The target is a STAS/SEC14 domain-containing protein from Archangium.

Target sequence: MSESRCFASLDDSHWPLLITRIVGEGSNQEFDDYLVRSTRSMDRGQTHVLVVDLSDAVGMSPEQRRRLEQWSQDHDEVMQRTVVGTAYITSTAVVRLALSVLLHVRRPPYPYIIVAREQQALEWAIKRLEDVGLHASAGRIRRDLGLLSQPRAG

Starting minibinder sequence: MKLTEEQQRNLLELVIELYTKYVIKDLKNLEDYKEEYKDAIEDNIDDFEEELEEIIDDFFENEEEMSDADLDNKFKEAAEKFKEKILKK

The two are predicted to dock like this:
Amino acid sequence: MSESRCFASLDDSHWPLLITRIVGEGSNQEFDDYLVRSTRSMDRGQTHVLVVDLSDAVGMSPEQRRRLEQWSQDHDEVMQRTVVGTAYITSTAVVRLALSVLLHVRRPPYPYIIVAREQQALEWAIKRLEDVGLHASAGRIRRDLGLLSQPRAG
Amino acid sequence: MKLTEEQQRNLLELVIELYTKYVIKDLKNLEDYKEEYKDAIEDNIDDFEEELEEIIDDFFENEEEMSDADLDNKFKEAAEKFKEKILKK
Repeated sequence: MSESRCFASLDDSHWPLLITRIVGEGSNQEFDDYLVRSTRSMDRGQTHVLVVDLSDAVGMSPEQRRRLEQWSQDHDEVMQRTVVGTAYITSTAVVRLALSVLLHVRRPPYPYIIVAREQQALEWAIKRLEDVGLHASAGRIRRDLGLLSQPRAG
Repeated sequence: MKLTEEQQRNLLELVIELYTKYVIKDLKNLEDYKEEYKDAIEDNIDDFEEELEEIIDDFFENEEEMSDADLDNKFKEAAEKFKEKILKK
């Protein structure tokens, strides 16, 4: 199942790392499905970190923005308790600027970073897991994702 | 993604609008905020937004050299200058 036709993919095979990839502009149905899947991840009630890849995202309609705002309000307490961070990936300067301002204005209940490259996001996310004591998970994830390009003495 | 020039301009105008509203809301929530400051805000808002636009223009002219953190810091510096002008009146 390697087709990339999906508006949103949520890859939890490396839990407690959740990797979400957003591609293009989704229909309202596709956006609602994404929110349902996101709710299922939150319903685990487990400490986790998010990587959200927006490299191929185009935007969202005003209606989708309202639904995301409501979803965020509904899950604010569980996100504050369970999400230890979110790393956003975007290489488009205008999108990075817009995201930075939006997150500053509507501050999420978790630490975040905006980076241009997937490896930067993964390294940051794994560090967050280490910082909260999930060392075995972090080690497994590094091995499974092939992050052998660890900083060499810096 | 590749945005058209019009899409980029519309997004940038939105960014300036949102950040300006945020800064003004933050200023109005201060315990020391006085009604007389509304006139100072009106007198200075265009200059503030022009400064934000200049920062954005510099960002795009130097996009390989200016990080997101640099951009955020420049926005914050502009906001602090704006607030200082308002509160010192």

The structures and binding effects described here, however plausible, are predictions and have not been measured.

The first design carries M1→Y, which leaves predicted binding essentially where it was. In the starting binder, M1 lies in the N-terminal loop and rests against target D56. The tyrosine finds no lasting partner, and binder L3 and I56 also lose their packing, as does F60 against target A93. These losses carry no evident cost, suggesting that this end of the chain contributes little through its first residue. The starting design remains the baseline.

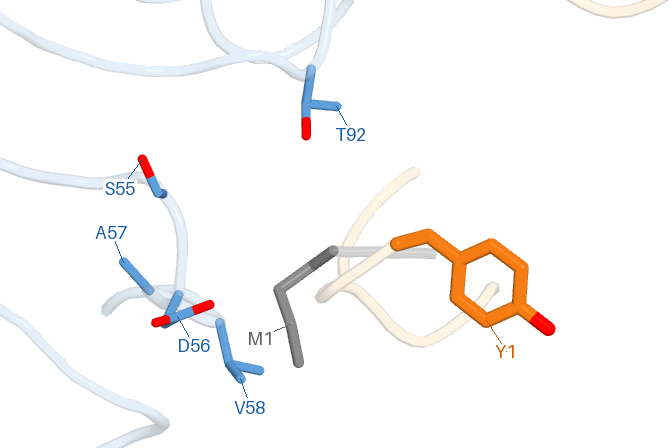
M1→Y near target D56, V58 and T92, with the old side chain in gray, the new one in orange and target residues in blue. Dashes in these pictures mark polar contacts in a single prediction; a bond that most other predictions lack is treated as absent in the text.

Adding K21→D/D72→F to the baseline greatly improves its predicted grip on the target. In helix 1, K21 has no steady contact, whereas D21 forms a salt bridge with target R65. In helix 3, D72 only grazes target S100, whereas F72 packs against S100, V101 and H104. Both changes make chemical sense: a negative charge now faces an arginine, and an aromatic ring replaces a carboxylate beside a partly nonpolar surface. Binder L3, Y19 and F75 lose some packing. This comparison cannot divide the gain between the mutations, and both enter the baseline.

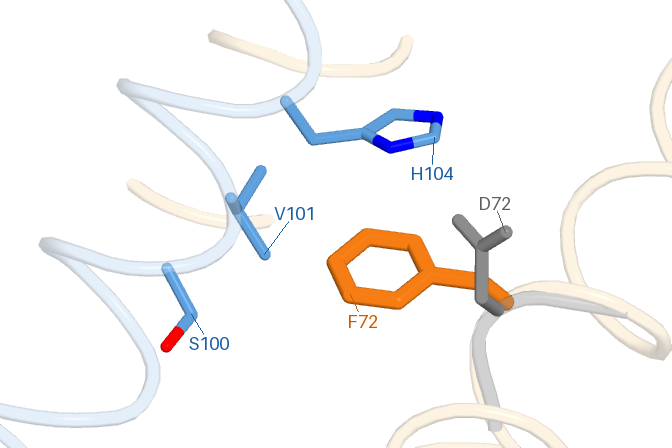
D72→F beside target S100, V101 and H104, with the old binder superimposed on the new pose.

With F60→L, the modelled complex appears more stable than the baseline. Both side chains at this helix 2 position touch target A93, V94 and L97, but the neighboring binder residue F59 now reaches L97 as well. The smaller, more flexible leucine may let the helix settle more closely against this hydrophobic patch. L60 is carried forward.

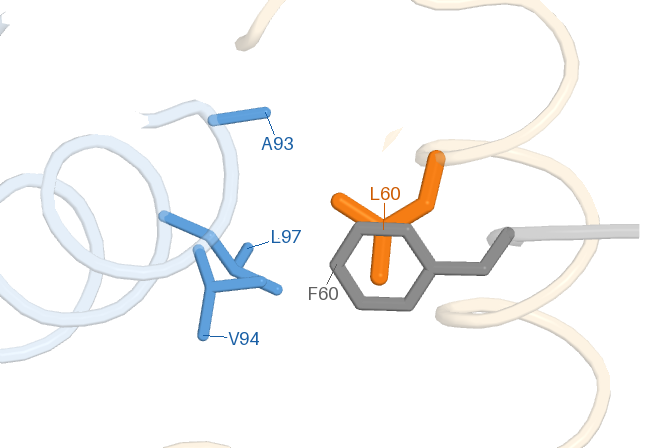
F60→L beside target A93, V94 and L97.

For Y22→F/L71→W, predicted affinity falls below the baseline. Binder residue 22 packs against target V105 with or without its hydroxyl. In helix 3, L71 lightly touches target L97, but the bulkier tryptophan makes no stable contact. Binder D68 loses its hydrogen bond to target S100 and L60 leaves target A93, although Y19 and F59 gain packing. The indole may disturb the seating of helix 3, but its effect is not separated from that of F22. Neither mutation is kept.

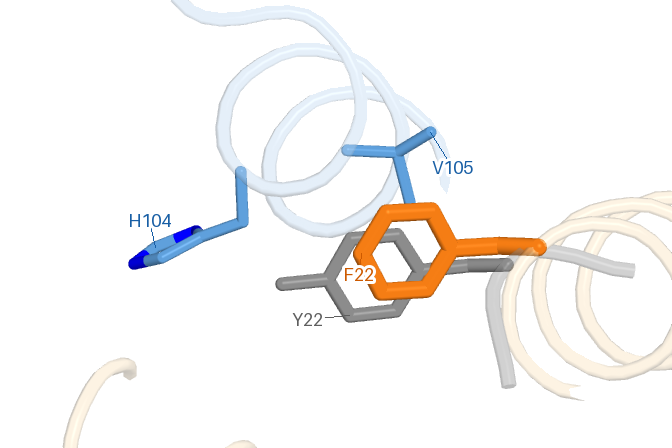
Y22→F beside target H104 and V105.

F72→S pushes predicted binding sharply downward. The binder's phenylalanine covers target S100, V101 and H104, while serine only brushes H104. Binder L71 gains contact with target L97, and L3 loses target T92. Because this mutation is made alone, it shows that the baseline depends strongly on F72, probably for the nonpolar surface that the ring buries. F72 stays.

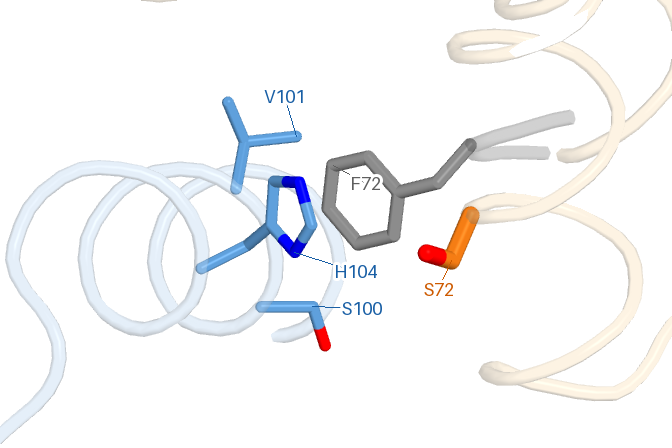
F72→S beside target S100, V101 and H104.

Introducing F59→H/L60→F leaves the computed grip on the target about the same. The more polar histidine gives up the contact of binder F59 with target L97, while the restored F60 touches the same A93, V94 and L97 as leucine. The salt bridge from binder D21 to target R65, not steady in the current baseline model, reappears and may offset the loss. The advantage of leucine at position 60 may therefore depend on its neighbors. The baseline is unchanged.

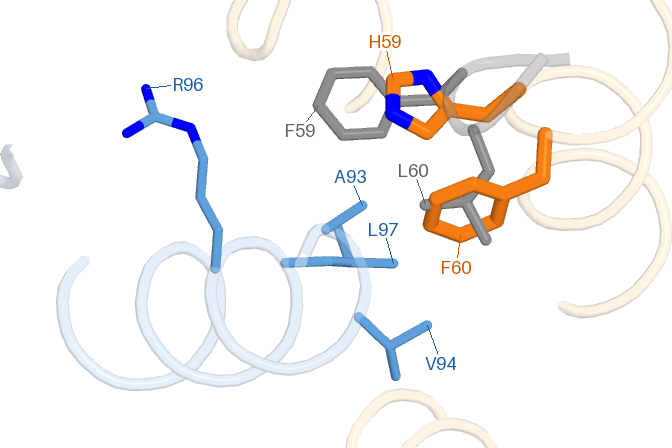
F59→H/L60→F beside target A93, V94, R96 and L97.

The complex carrying Q7→L is predicted to be less stable than the baseline. Glutamine and leucine at this helix 1 position both lie against target V58, and no other contact changes. A hydrophobic residue might seem the better partner for valine, and the contacts do not explain the decline. Q7 is retained.

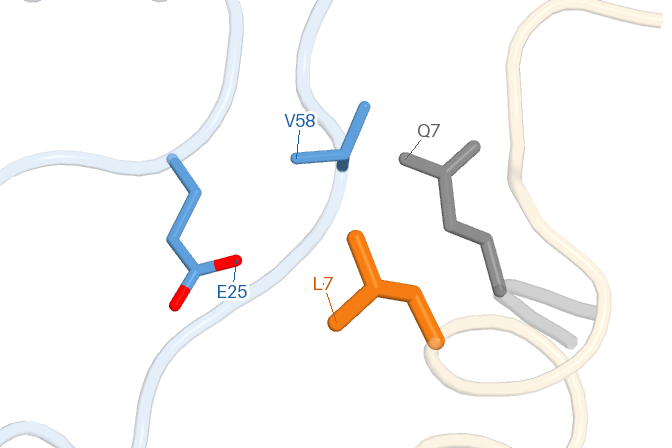
Q7→L near target E25 and V58.

The L3→M/D68→G design has far lower predicted affinity than the baseline. L3, in the binder's N-terminal loop, packs against target V58 and T92, whereas methionine only skims T92 and V95. In helix 3, D68 forms a salt bridge with target R96 and a hydrogen bond with S100. Glycine can provide neither and also tends to destabilize helices. New packing by binder L11 and L71 does not make up the difference. Either mutation could account for much of the drop, and both are discarded.

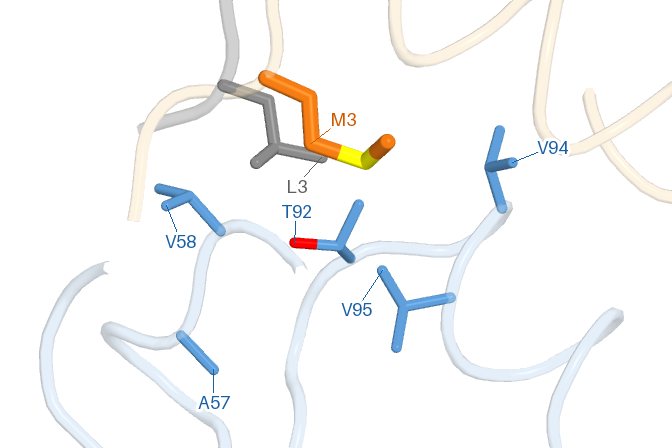
L3→M near target V58, T92, V94 and V95.

E5→P/D68→E moves predicted binding upward. Binder position 5 has no persistent target contact as either residue, but it lies near the start of helix 1, where proline is often well accommodated. E68 keeps the salt bridge to target R96 and the hydrogen bond to S100, and binder L71 gains packing against target L97. The longer acid may allow helix 3 to sit more comfortably while holding the same partners, though neither mutation is tested alone. Both join the baseline.

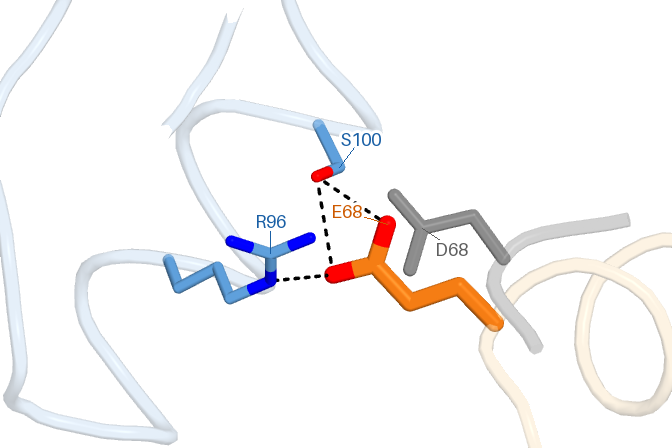
D68→E beside target R96 and S100.

Placing L11→M on the new baseline makes little difference to its modelled grip. In helix 1, leucine contacts target V94 and V95, while methionine contacts V94 and A98. Binder M1 also gains a backbone hydrogen bond to target T92. The exchange looks like a trade of one hydrophobic contact for another at a site that accepts either shape. L11 remains.

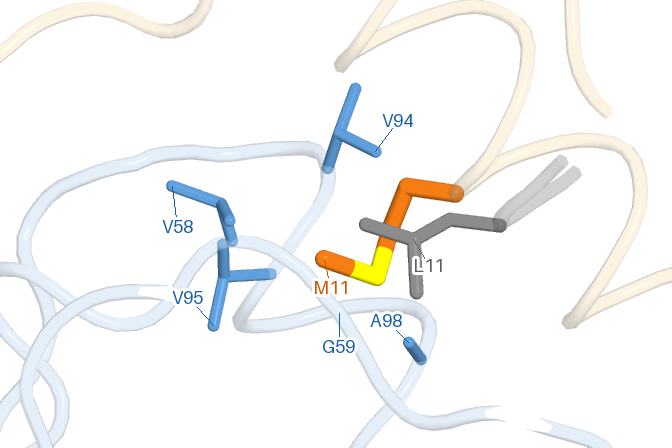
L11→M beside target V58, V94, V95 and A98.

With Q7→W, the computed complex appears much less stable than the baseline. Tryptophan keeps the glutamine's contact with target V58 and extends to T92 and V95, while binder L11 gains target A98. The contacts thus give no direct explanation, and broader contact is evidently no guarantee of a better design. Since leucine also fares poorly here, this position at the edge of the interface may prefer a polar side chain. Q7 is again retained.

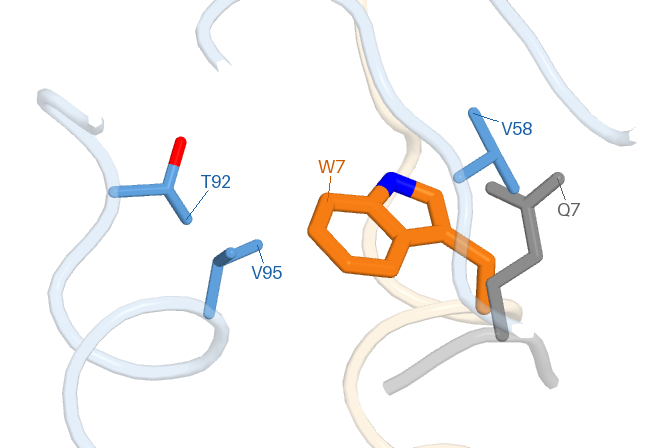
Q7→W beside target V58, T92 and V95.

For L12→I/E17→K, both in helix 1, predicted affinity roughly matches the baseline. Isoleucine only grazes target V94, against which L12 packs, and the charge reversal at binder position 17 removes a salt bridge to target R65. Binder M1 regains contact with target D56. The neutral outcome suggests that neither weakened interaction is essential, perhaps because exposed salt bridges often contribute little. The mutations are not adopted.

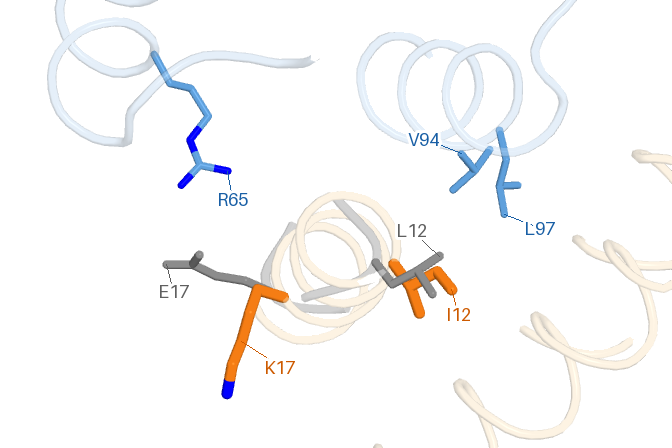
L12→I/E17→K near target R65, V94 and L97.

L18→I raises predicted binding. Leucine at this helix 1 position packs against target R65, V101 and L102, and isoleucine keeps these partners while adding V105. Toward the binder's N-terminus, M1 gains target D56 and V58 and L11 gains V58, while Q8 loses V94. With size and hydrophobicity unchanged, the benefit probably comes from shape: branching closer to the backbone may fit this surface better and subtly reposition the helix. I18 is carried forward.

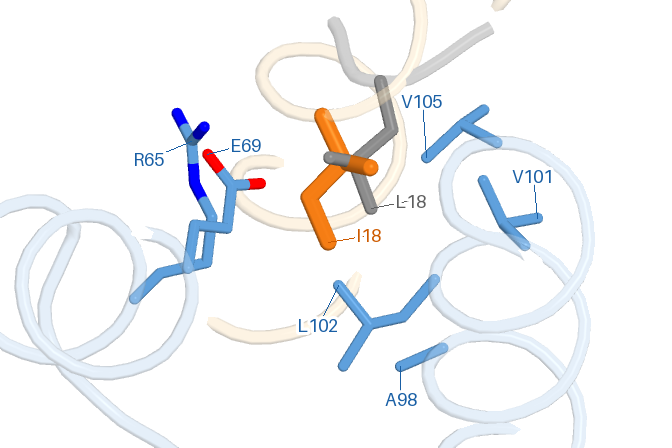
L18→I beside target R65, V101, L102 and V105.

Adding E17→W/F72→N greatly loosens the predicted grip on the target. In this baseline, binder E17 rests on target P62 and forms salt bridges with R65 and R66, and tryptophan replaces none of these interactions. N72 touches target H104 but loses S100 and V101. Contacts also shift at binder L3, Q8, L11 and E68. The earlier result with serine, together with the tolerated design containing K17, points to the loss of F72 as the likelier cause, although W17 may contribute. Neither mutation is kept.

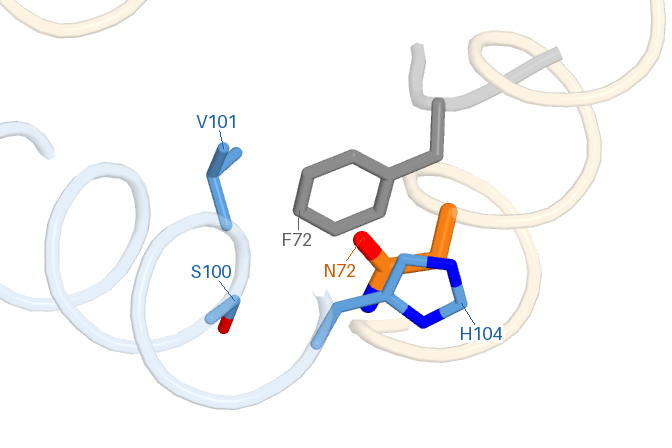
F72→N beside target S100, V101 and H104.

The complex carrying Y22→L/F72→Y is predicted to be far less stable than the baseline. Binder L22 preserves the contact with target V105, but Y72 retains only H104 and no longer packs against S100 or V101. Binder I18 also loses target V101, Y19 loses V105, and E68 loses its hydrogen bond to S100, while Q8 regains V94. The added hydroxyl may keep the ring from settling where phenylalanine sits, but the smaller residue at position 22 could share responsibility. Both mutations are discarded.

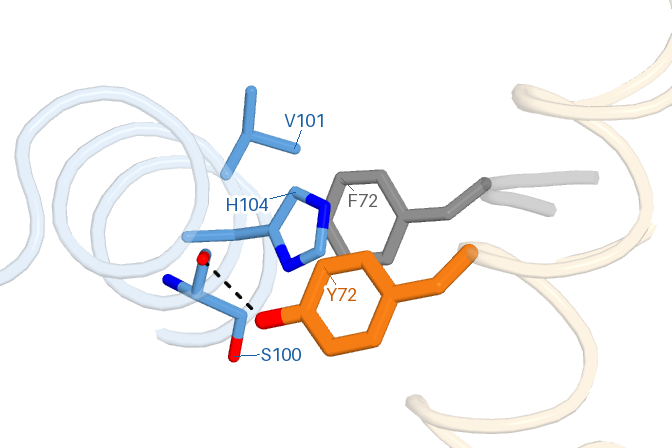
F72→Y beside target S100, V101 and H104.

The best design overall carries E5→P/L18→I/K21→D/F60→L/D68→E/D72→F. It is predicted to bind far better than the starting minibinder, and its interface is modelled with confidence.

Final sequence: MKLTPEQQRNLLELVIEIYTDYVIKDLKNLEDYKEEYKDAIEDNIDDFEEELEEIIDDFLENEEEMSEADLFNKFKEAAEKFKEKILKK

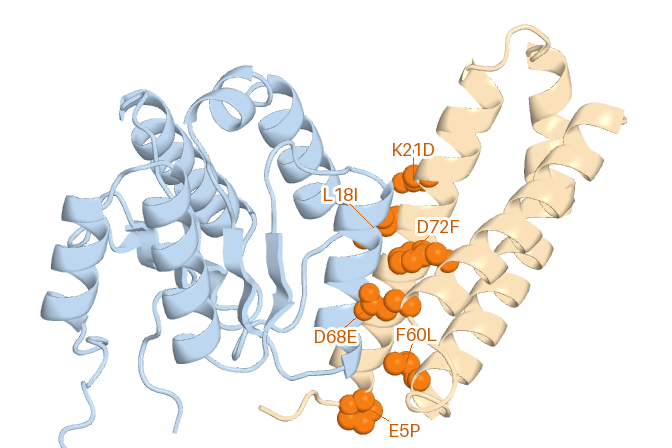
The final complex, with the target in pale blue, the binder in pale orange and the side chains that differ from the start as orange spheres.

The predictions favor a binder that covers the target's hydrophobic helical surface from A93 to V105 with well-fitted nonpolar side chains. The clearest preference is for phenylalanine at binder position 72, against target S100, V101 and H104. Isoleucine is favored over leucine at position 18, where it reaches target V101, L102 and V105. Binder L11, V15, Y19 and Y22 extend this coverage along helix 1, while I56, F59, L60 and L71 gather around target A93 and L97.

Around this core, the models favor acidic residues facing the target's arginines. Binder E68 pairs with target R96 and hydrogen-bonds to S100, and D21 pairs with R65, although both arrive alongside other mutations. The salt bridges from binder E17 appear more dispensable, and positions 1, 11 and 12 tolerate the changes tried.

The predictions argue against a small polar residue at binder position 72 and against replacing Q7 with leucine or tryptophan. With less certainty, because each comes in a pair, they also disfavor tyrosine at 72, glycine at 68, tryptophan at 71, methionine at 3 and replacement of Y22. Overall, they favor matching shape and charge over simply adding hydrophobic bulk.